Designing a minibinder for glycine cleavage system H protein

The target is glycine cleavage system H protein from Basidiomycota.

Target sequence: MLAAPLRTACFSSLRAAARATPRSVPRVSAARSFQTSSVSNAIKTLYTAEHEWLKYNDETNEGVLGITDHAQNSLGDVVYLELPAVELEVSKGDQIGSVESVKAASDIYSPVSGIVSEVNEKLNDEMTLVNKSPEHEGWFAKLRLTNPAEIDELLSEEAYKAILEH

Starting binder sequence: QSIARRFRERYPDADEVIYRIFRGYDKWLAMWRRQGKSPEPARRHGRELLRKYGNEEYMRFFERYQQ

The two are predicted to dock like this:
Amino acid sequence: MLAAPLRTACFSSLRAAARATPRSVPRVSAARSFQTSSVSNAIKTLYTAEHEWLKYNDETNEGVLGITDHAQNSLGDVVYLELPAVELEVSKGDQIGSVESVKAASDIYSPVSGIVSEVNEKLNDEMTLVNKSPEHEGWFAKLRLTNPAEIDELLSEEAYKAILEH
Amino acid sequence: QSIARRFRERYPDADEVIYRIFRGYDKWLAMWRRQGKSPEPARRHGRELLRKYGNEEYMRFFERYQQ
Repeated sequence: MLAAPLRTACFSSLRAAARATPRSVPRVSAARSFQTSSVSNAIKTLYTAEHEWLKYNDETNEGVLGITDHAQNSLGDVVYLELPAVELEVSKGDQIGSVESVKAASDIYSPVSGIVSEVNEKLNDEMTLVNKSPEHEGWFAKLRLTNPAEIDELLSEEAYKAILEH
Repeated sequence: QSIARRFRERYPDADEVIYRIFRGYDKWLAMWRRQGKSPEPARRHGRELLRKYGNEEYMRFFERYQQ
């Protein structure tokens, strides 16, 4: 039986680093220097300090969640995964799953508030995808966001990489 | 009785890595039984981990008690 559905993350306050990538408007040399997000680039990959990633589509308001390559390297070979149930509603920072490895166990926290729309059923047959392809085939769950403003609190790829260097 | 508990009783001095492999197997098998699915992916994963971290004796133990 699930307990009360939520466990609060004690420091879910992320920097607004996810919004730290302003659209740059370079000097007036050629229009091709202009950088902007477009419909073809609607997908953004964002991160938490707890080594989760979220591939967010701002057109559909959906995100795909997993753990980073750094996280799987730190954990080692996985022995058990607990994925959420479809239709589970979570708040940002709630536990959404867990990973157990030969070295450790780690809870997985949702980077955003949302409702689980899909889980990766391939992991039932091939758990090693979490180790072999953590940022692609080894995704955990898909969420429909209930509070899209929370995206601005997540880390950009650059901000996340800066955390790993320390 | 779970395989991880049987293992701990018979091999109390074994590396904790091996115990974690067996505990993960127990949990995975229990979840699959609730869903009516085949245990074979869990068994395959357990064998793969025991080839890497275990030994022939622990593999024979696994094959005997995996259900």

All structures and binding outcomes described here are computed predictions rather than measurements.

1. The binder with W28F and Y53T, compared with the starting design, is predicted to have far lower affinity. W28 lies against target Y80, L81, L123, N124 and M127, whereas phenylalanine reaches only M127. Binder Y53 hydrogen-bonds to target D77 and rests against both it and V102; threonine makes no lasting contact. Binder R20, R23 and K37 also lose polar interactions. Either smaller side chain could be responsible, and the starting design remains the incumbent.

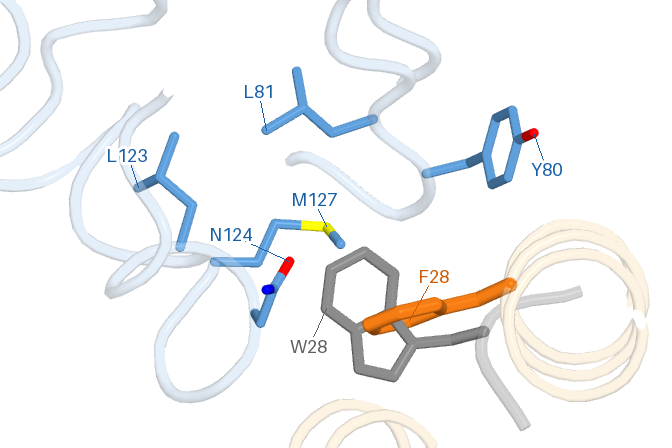
W28F beside target Y80, L81, L123, N124 and M127, with the old side chain gray, the new one orange and target residues blue. Dashes in these pictures mark polar contacts in a single prediction; the text goes by what most predictions agree on, which may be fewer bonds.

2. Were the binder to take on G24A and Y25L, the expected result would be a large loss of binding. Both original residues graze target V79. Alanine presses against it while leucine loses touch, and binder W28 and L49 slip off target N124 and D77, respectively. The added methyl may crowd a close approach, though Y25L could also contribute.

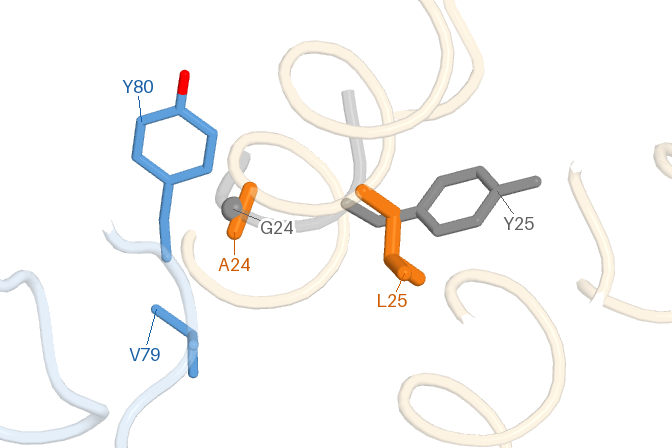
G24A and Y25L near target V79 and Y80.

3. Bearing R23K, the binder is predicted to bind with about the same strength. Arginine forms a salt bridge with target E100 that lysine, despite its matching charge, does not maintain. That bridge therefore seems dispensable, perhaps because binder K27 also pairs with the glutamate. The incumbent stays.

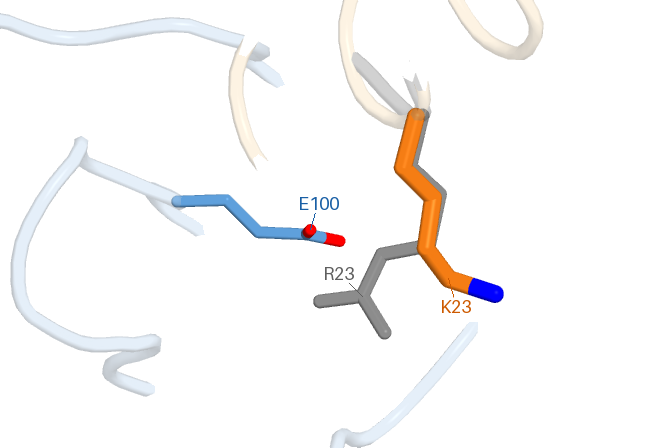
R23K near target E100.

4. Versus the incumbent, the L49Q candidate is modelled as the weaker binder. Leucine, on helix 3, sits against target D77 and V79, while glutamine only skims the nearby surface. A polar amide is probably a poor substitute for a branched hydrocarbon next to valine, and leucine is retained.

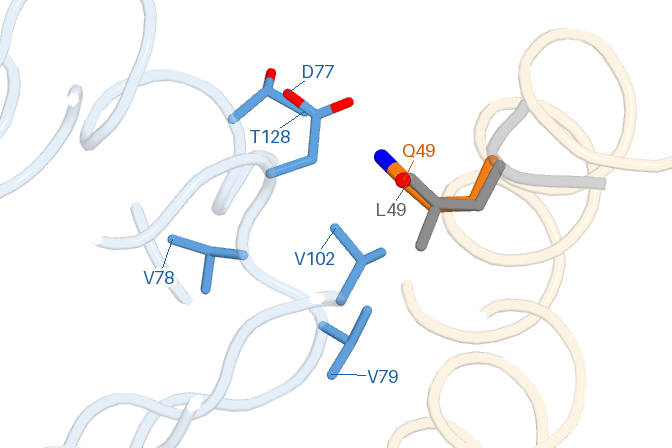
L49Q with target D77, V78, V79, V102 and T128.

5. The computed outcome for V17P with W32L, taking the incumbent as the reference, is a gain. Both lie in helix 2. Proline keeps valine's contact with target V102, while leucine largely gives up tryptophan's contact with target N124. Binder R20 now reaches target K103, but binder R23 and K37 lose their bridges to target E100 and E121. These contacts do not clearly explain the gain or assign it to either replacement. Both are carried into the new incumbent.

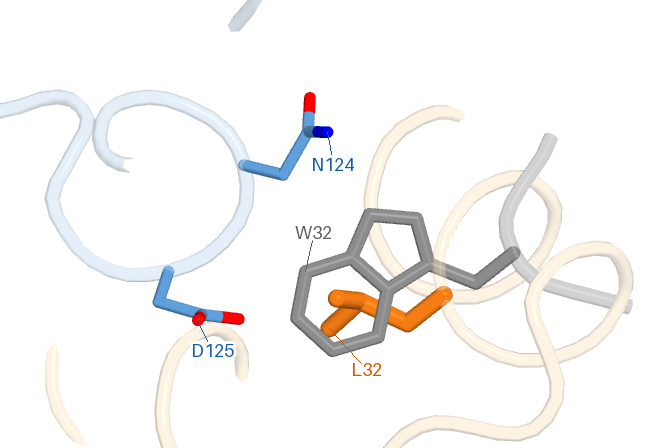
W32L beside target N124 and D125.

6. The next candidate carries R20D and Q35Y. The predicted outcome is a steep decline. The long arginine lies along target V102, K103 and A104, a stretch that aspartate scarcely reaches, and binder P17 also comes off V102. Q35 has only a glancing contact with target N124, which tyrosine loses. R20D looks the likelier cause, although the pair cannot be separated.

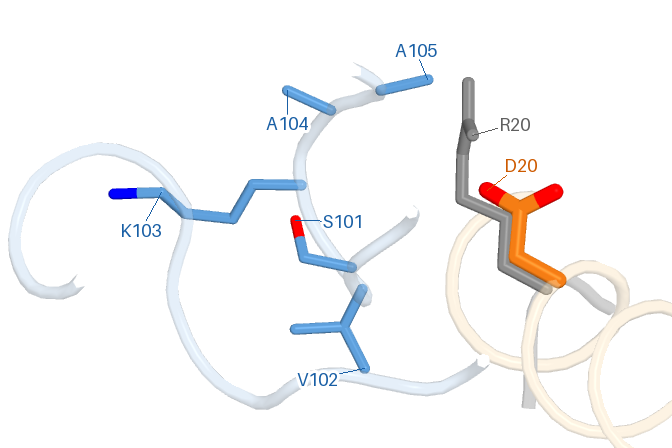
R20D with target residues S101 through A105.

7. The combination of R20K and H45M, compared with the incumbent, is predicted to reduce affinity. Lysine retains target V102 but not K103 or A104. On helix 3, histidine hydrogen-bonds to the backbone of target V78 and touches T128; methionine instead rests on target V79. Either the narrower contact at position 20 or the missing hydrogen bond could account for the loss.

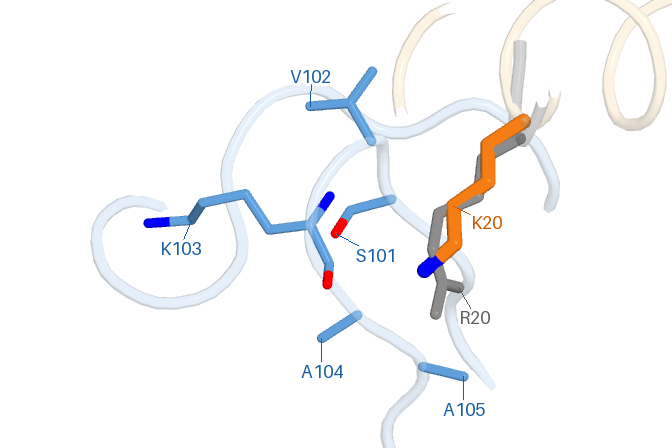
R20K with target residues S101 through A105.

8. Were the binder to adopt M31Q and Y53F, the expected result would be essentially unchanged binding. Position 31 trades contact with target N124 for a hydrogen bond to target Y80. Phenylalanine loses tyrosine's hydrogen bond to target D77 but still covers D77 and V102. This suggests the ring matters more than its hydroxyl, unless glutamine is compensating. Neither replacement is kept.

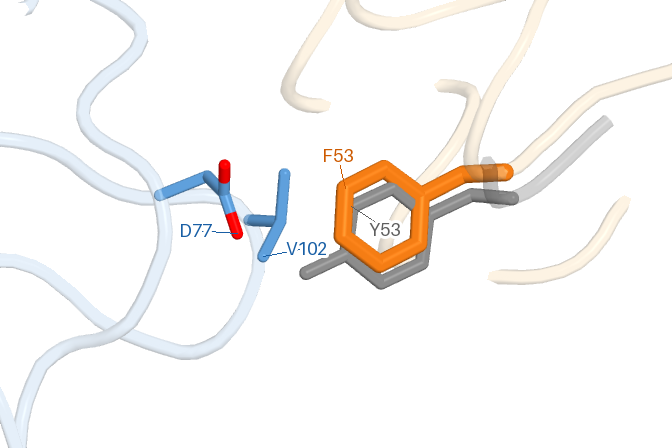
Y53F beside target D77 and V102.

9. With K37D, the binder is modelled as binding about equally well. In the incumbent this loop lysine pairs with target D125, and aspartate has no stable partner. Reversing the charge costs little, perhaps because a salt bridge from a loop competes with water and contributes little to begin with. Lysine stays.

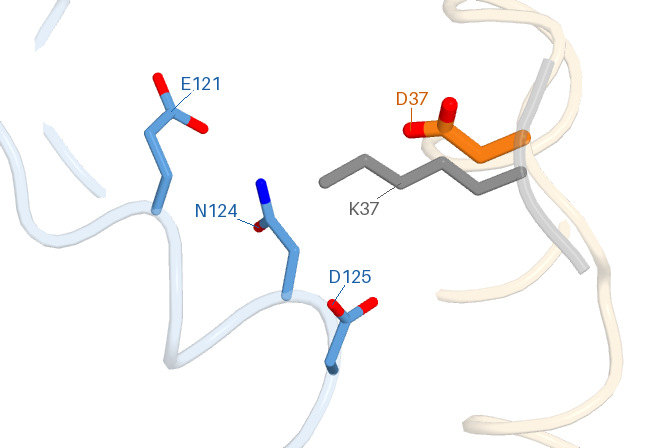
K37D near target E121, N124 and D125.

10. Against the incumbent, the candidate with G24A and Y53I is predicted to be much the weaker binder. Alanine again meets target V79, and isoleucine supplies none of tyrosine's contacts with target D77 and V102. Binder R20 and K27 also lose packing against target K103 and E100, respectively. Crowding at position 24 and removal of the ring at 53 are both plausible causes.

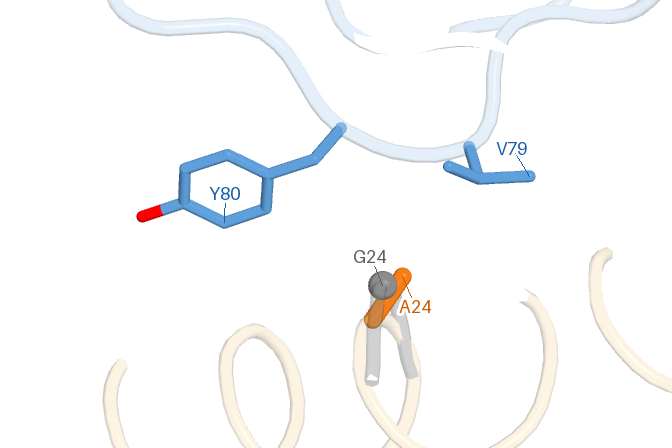
G24A beside target V79 and Y80.

11. The computed outcome for R20K with L49Q, relative to the incumbent, is a large loss. Lysine touches target V102 and hydrogen-bonds to the backbone of K103, but lacks arginine's broader packing. Glutamine loosens the contact with target D77, and binder P17 leaves target V102. L49Q is already unfavorable alone in the starting design, and R20K may add to that cost.

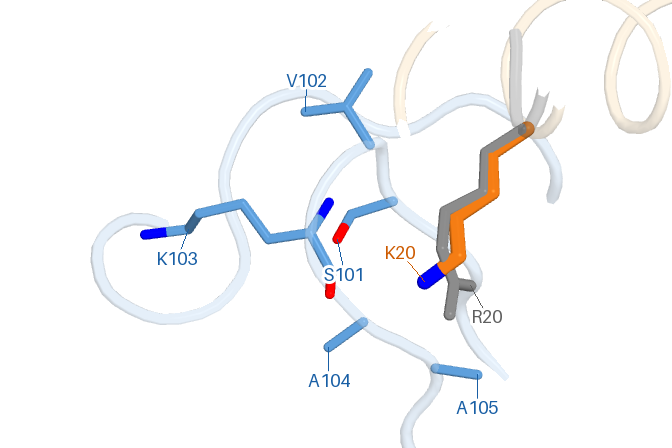
R20K beside target S101, V102, K103, A104 and A105.

12. The replacement R44E is made in helix 3. The predicted outcome is no appreciable change. The incumbent's arginine only brushes target D125, and glutamate makes no sustained contact, so there appears to be little to lose. The incumbent is retained.

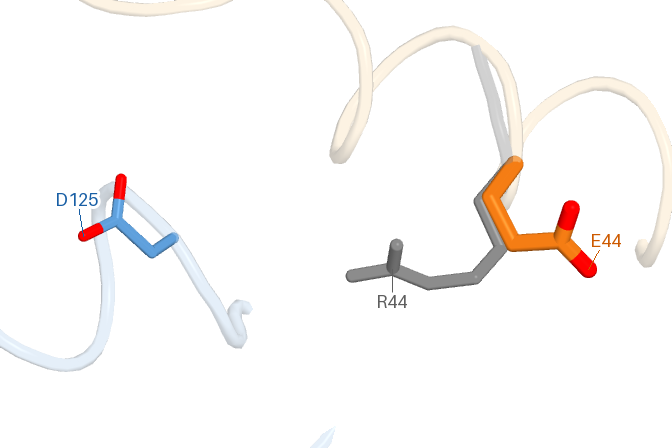
R44E near target D125.

13. The pair L49I and Y53V, compared with the incumbent, is predicted to reduce affinity sharply. Isoleucine preserves leucine's contact with target D77, but valine loses tyrosine's hold on target D77 and V102, and binder R20 parts from target K103. Alongside the threonine and isoleucine results, this suggests that short, branched side chains cannot span the gap at position 53, though each comes with another replacement.

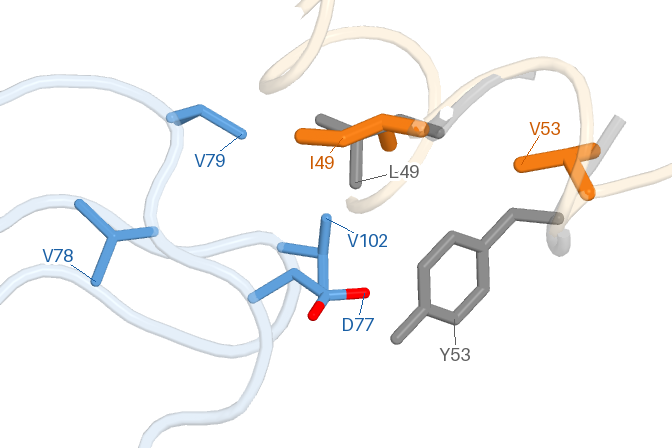
L49I and Y53V with target D77, V78, V79 and V102.

14. Were the binder to take on R44Q and L49R, a large loss of binding would be expected. Glutamine drops a marginal contact with target D125. The binder shifts on the target, leaving R49 away from target D77 and only loosely near L81, L83 and N124. Since position 44 tolerates glutamate, the likelier problem is a long, charged side chain in leucine's place.

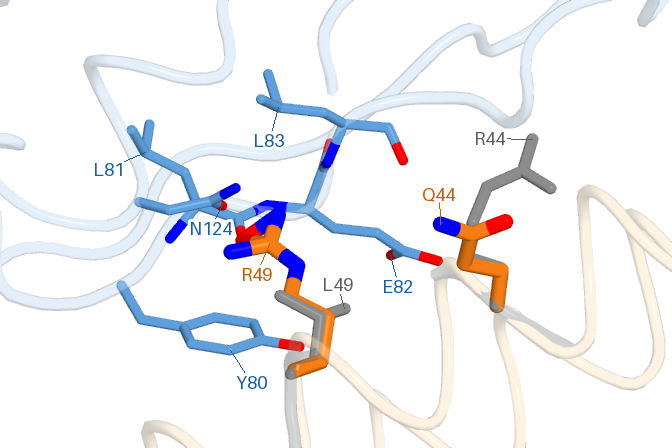
L49R and R44Q with target Y80, L81, E82, L83 and N124, the old binder overlaid on the new pose.

15. Bearing K27Y, the binder is predicted to bind less strongly. This helix 2 lysine lies against target Y80 and E100 and forms a salt bridge with the latter; tyrosine keeps only Y80. Binder R20 and R23 now pair with target E100, while R20 leaves target K103. The substitute bridges apparently cannot make up for lysine's combination of packing and charge.

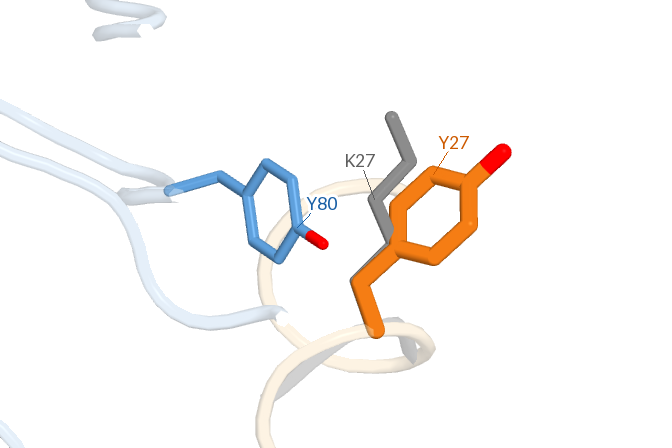
K27Y beside target Y80, the old binder overlaid on the new pose.

16. Versus the incumbent, the W28Y candidate is modelled as the stronger binder. Like tryptophan, tyrosine nestles against target Y80, N124 and M127 and hydrogen-bonds to the N124 backbone. The differences lie elsewhere: binder K37 gains a salt bridge with target E121, and binder R44 a hydrogen bond to the backbone of target D125. The smaller ring may let the binder settle better while retaining a hydrogen-bond donor. This candidate becomes the incumbent.

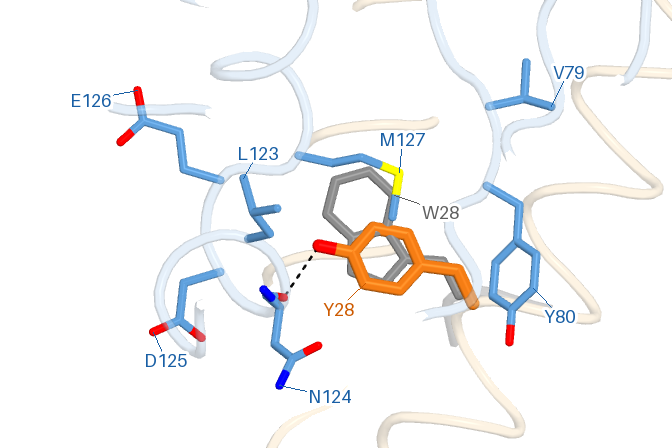
W28Y with target V79, Y80 and L123 through M127.

17. The computed outcome for H45Q with Y58E, set against the new incumbent, is a wash. Glutamine exchanges histidine's hydrogen bond to the backbone of target V78 for one to that of V79, plausibly an equivalent polar contact. Position 58, on helix 4, has no persistent contact with the target either way. Neither replacement is adopted.

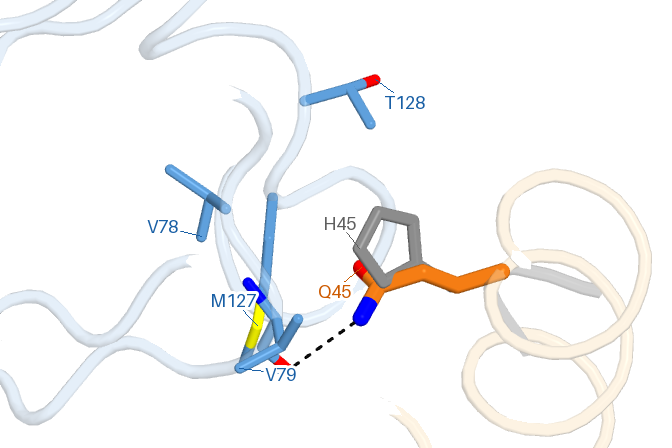
H45Q near target V78, V79, M127 and T128.

The best design overall is candidate 16, which carries V17P, W28Y and W32L. It is predicted to bind far better than the starting design, and its interface is modelled with confidence.

Final binder sequence: QSIARRFRERYPDADEPIYRIFRGYDKYLAMLRRQGKSPEPARRHGRELLRKYGNEEYMRFFERYQQ

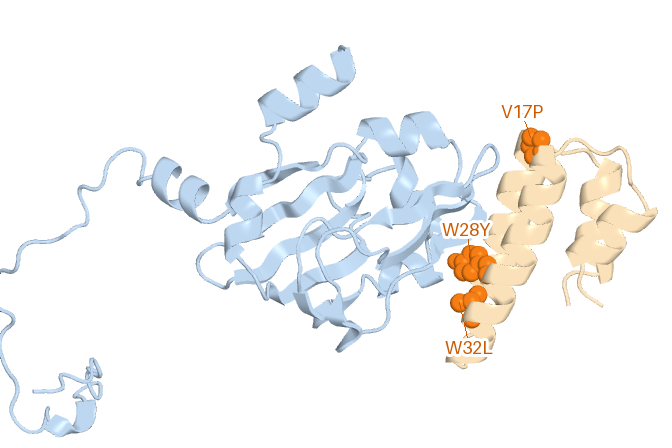
The final complex, with the target pale blue, the binder pale orange and side chains that differ from the start shown as orange spheres.

The predictions favor a binder that covers target V79, Y80, V102 and M127 while offering polar groups to the nearby acids and backbone. On binder helix 2, they favor arginine at 20 to lie along target V102 through A104, lysine at 27 to span target Y80 and E100, and an aromatic hydrogen-bond donor at 28, preferably tyrosine. Binder P17 and I21 add contact with target V102, although P17 is supported only together with L32. On helix 3, the preferences appear to be a backbone hydrogen-bond partner at 45, leucine at 49, and an aromatic ring at 53 against target D77 and V102.

Binder positions 23, 37 and 44 tolerate the single replacements tried, so a visible salt bridge is not necessarily an important one. The predictions argue against tyrosine at 27 and polar or charged side chains at 49. With less certainty, because the evidence comes from paired replacements, they also disfavor shortening R20, adding bulk at G24 and placing short, branched side chains at 53.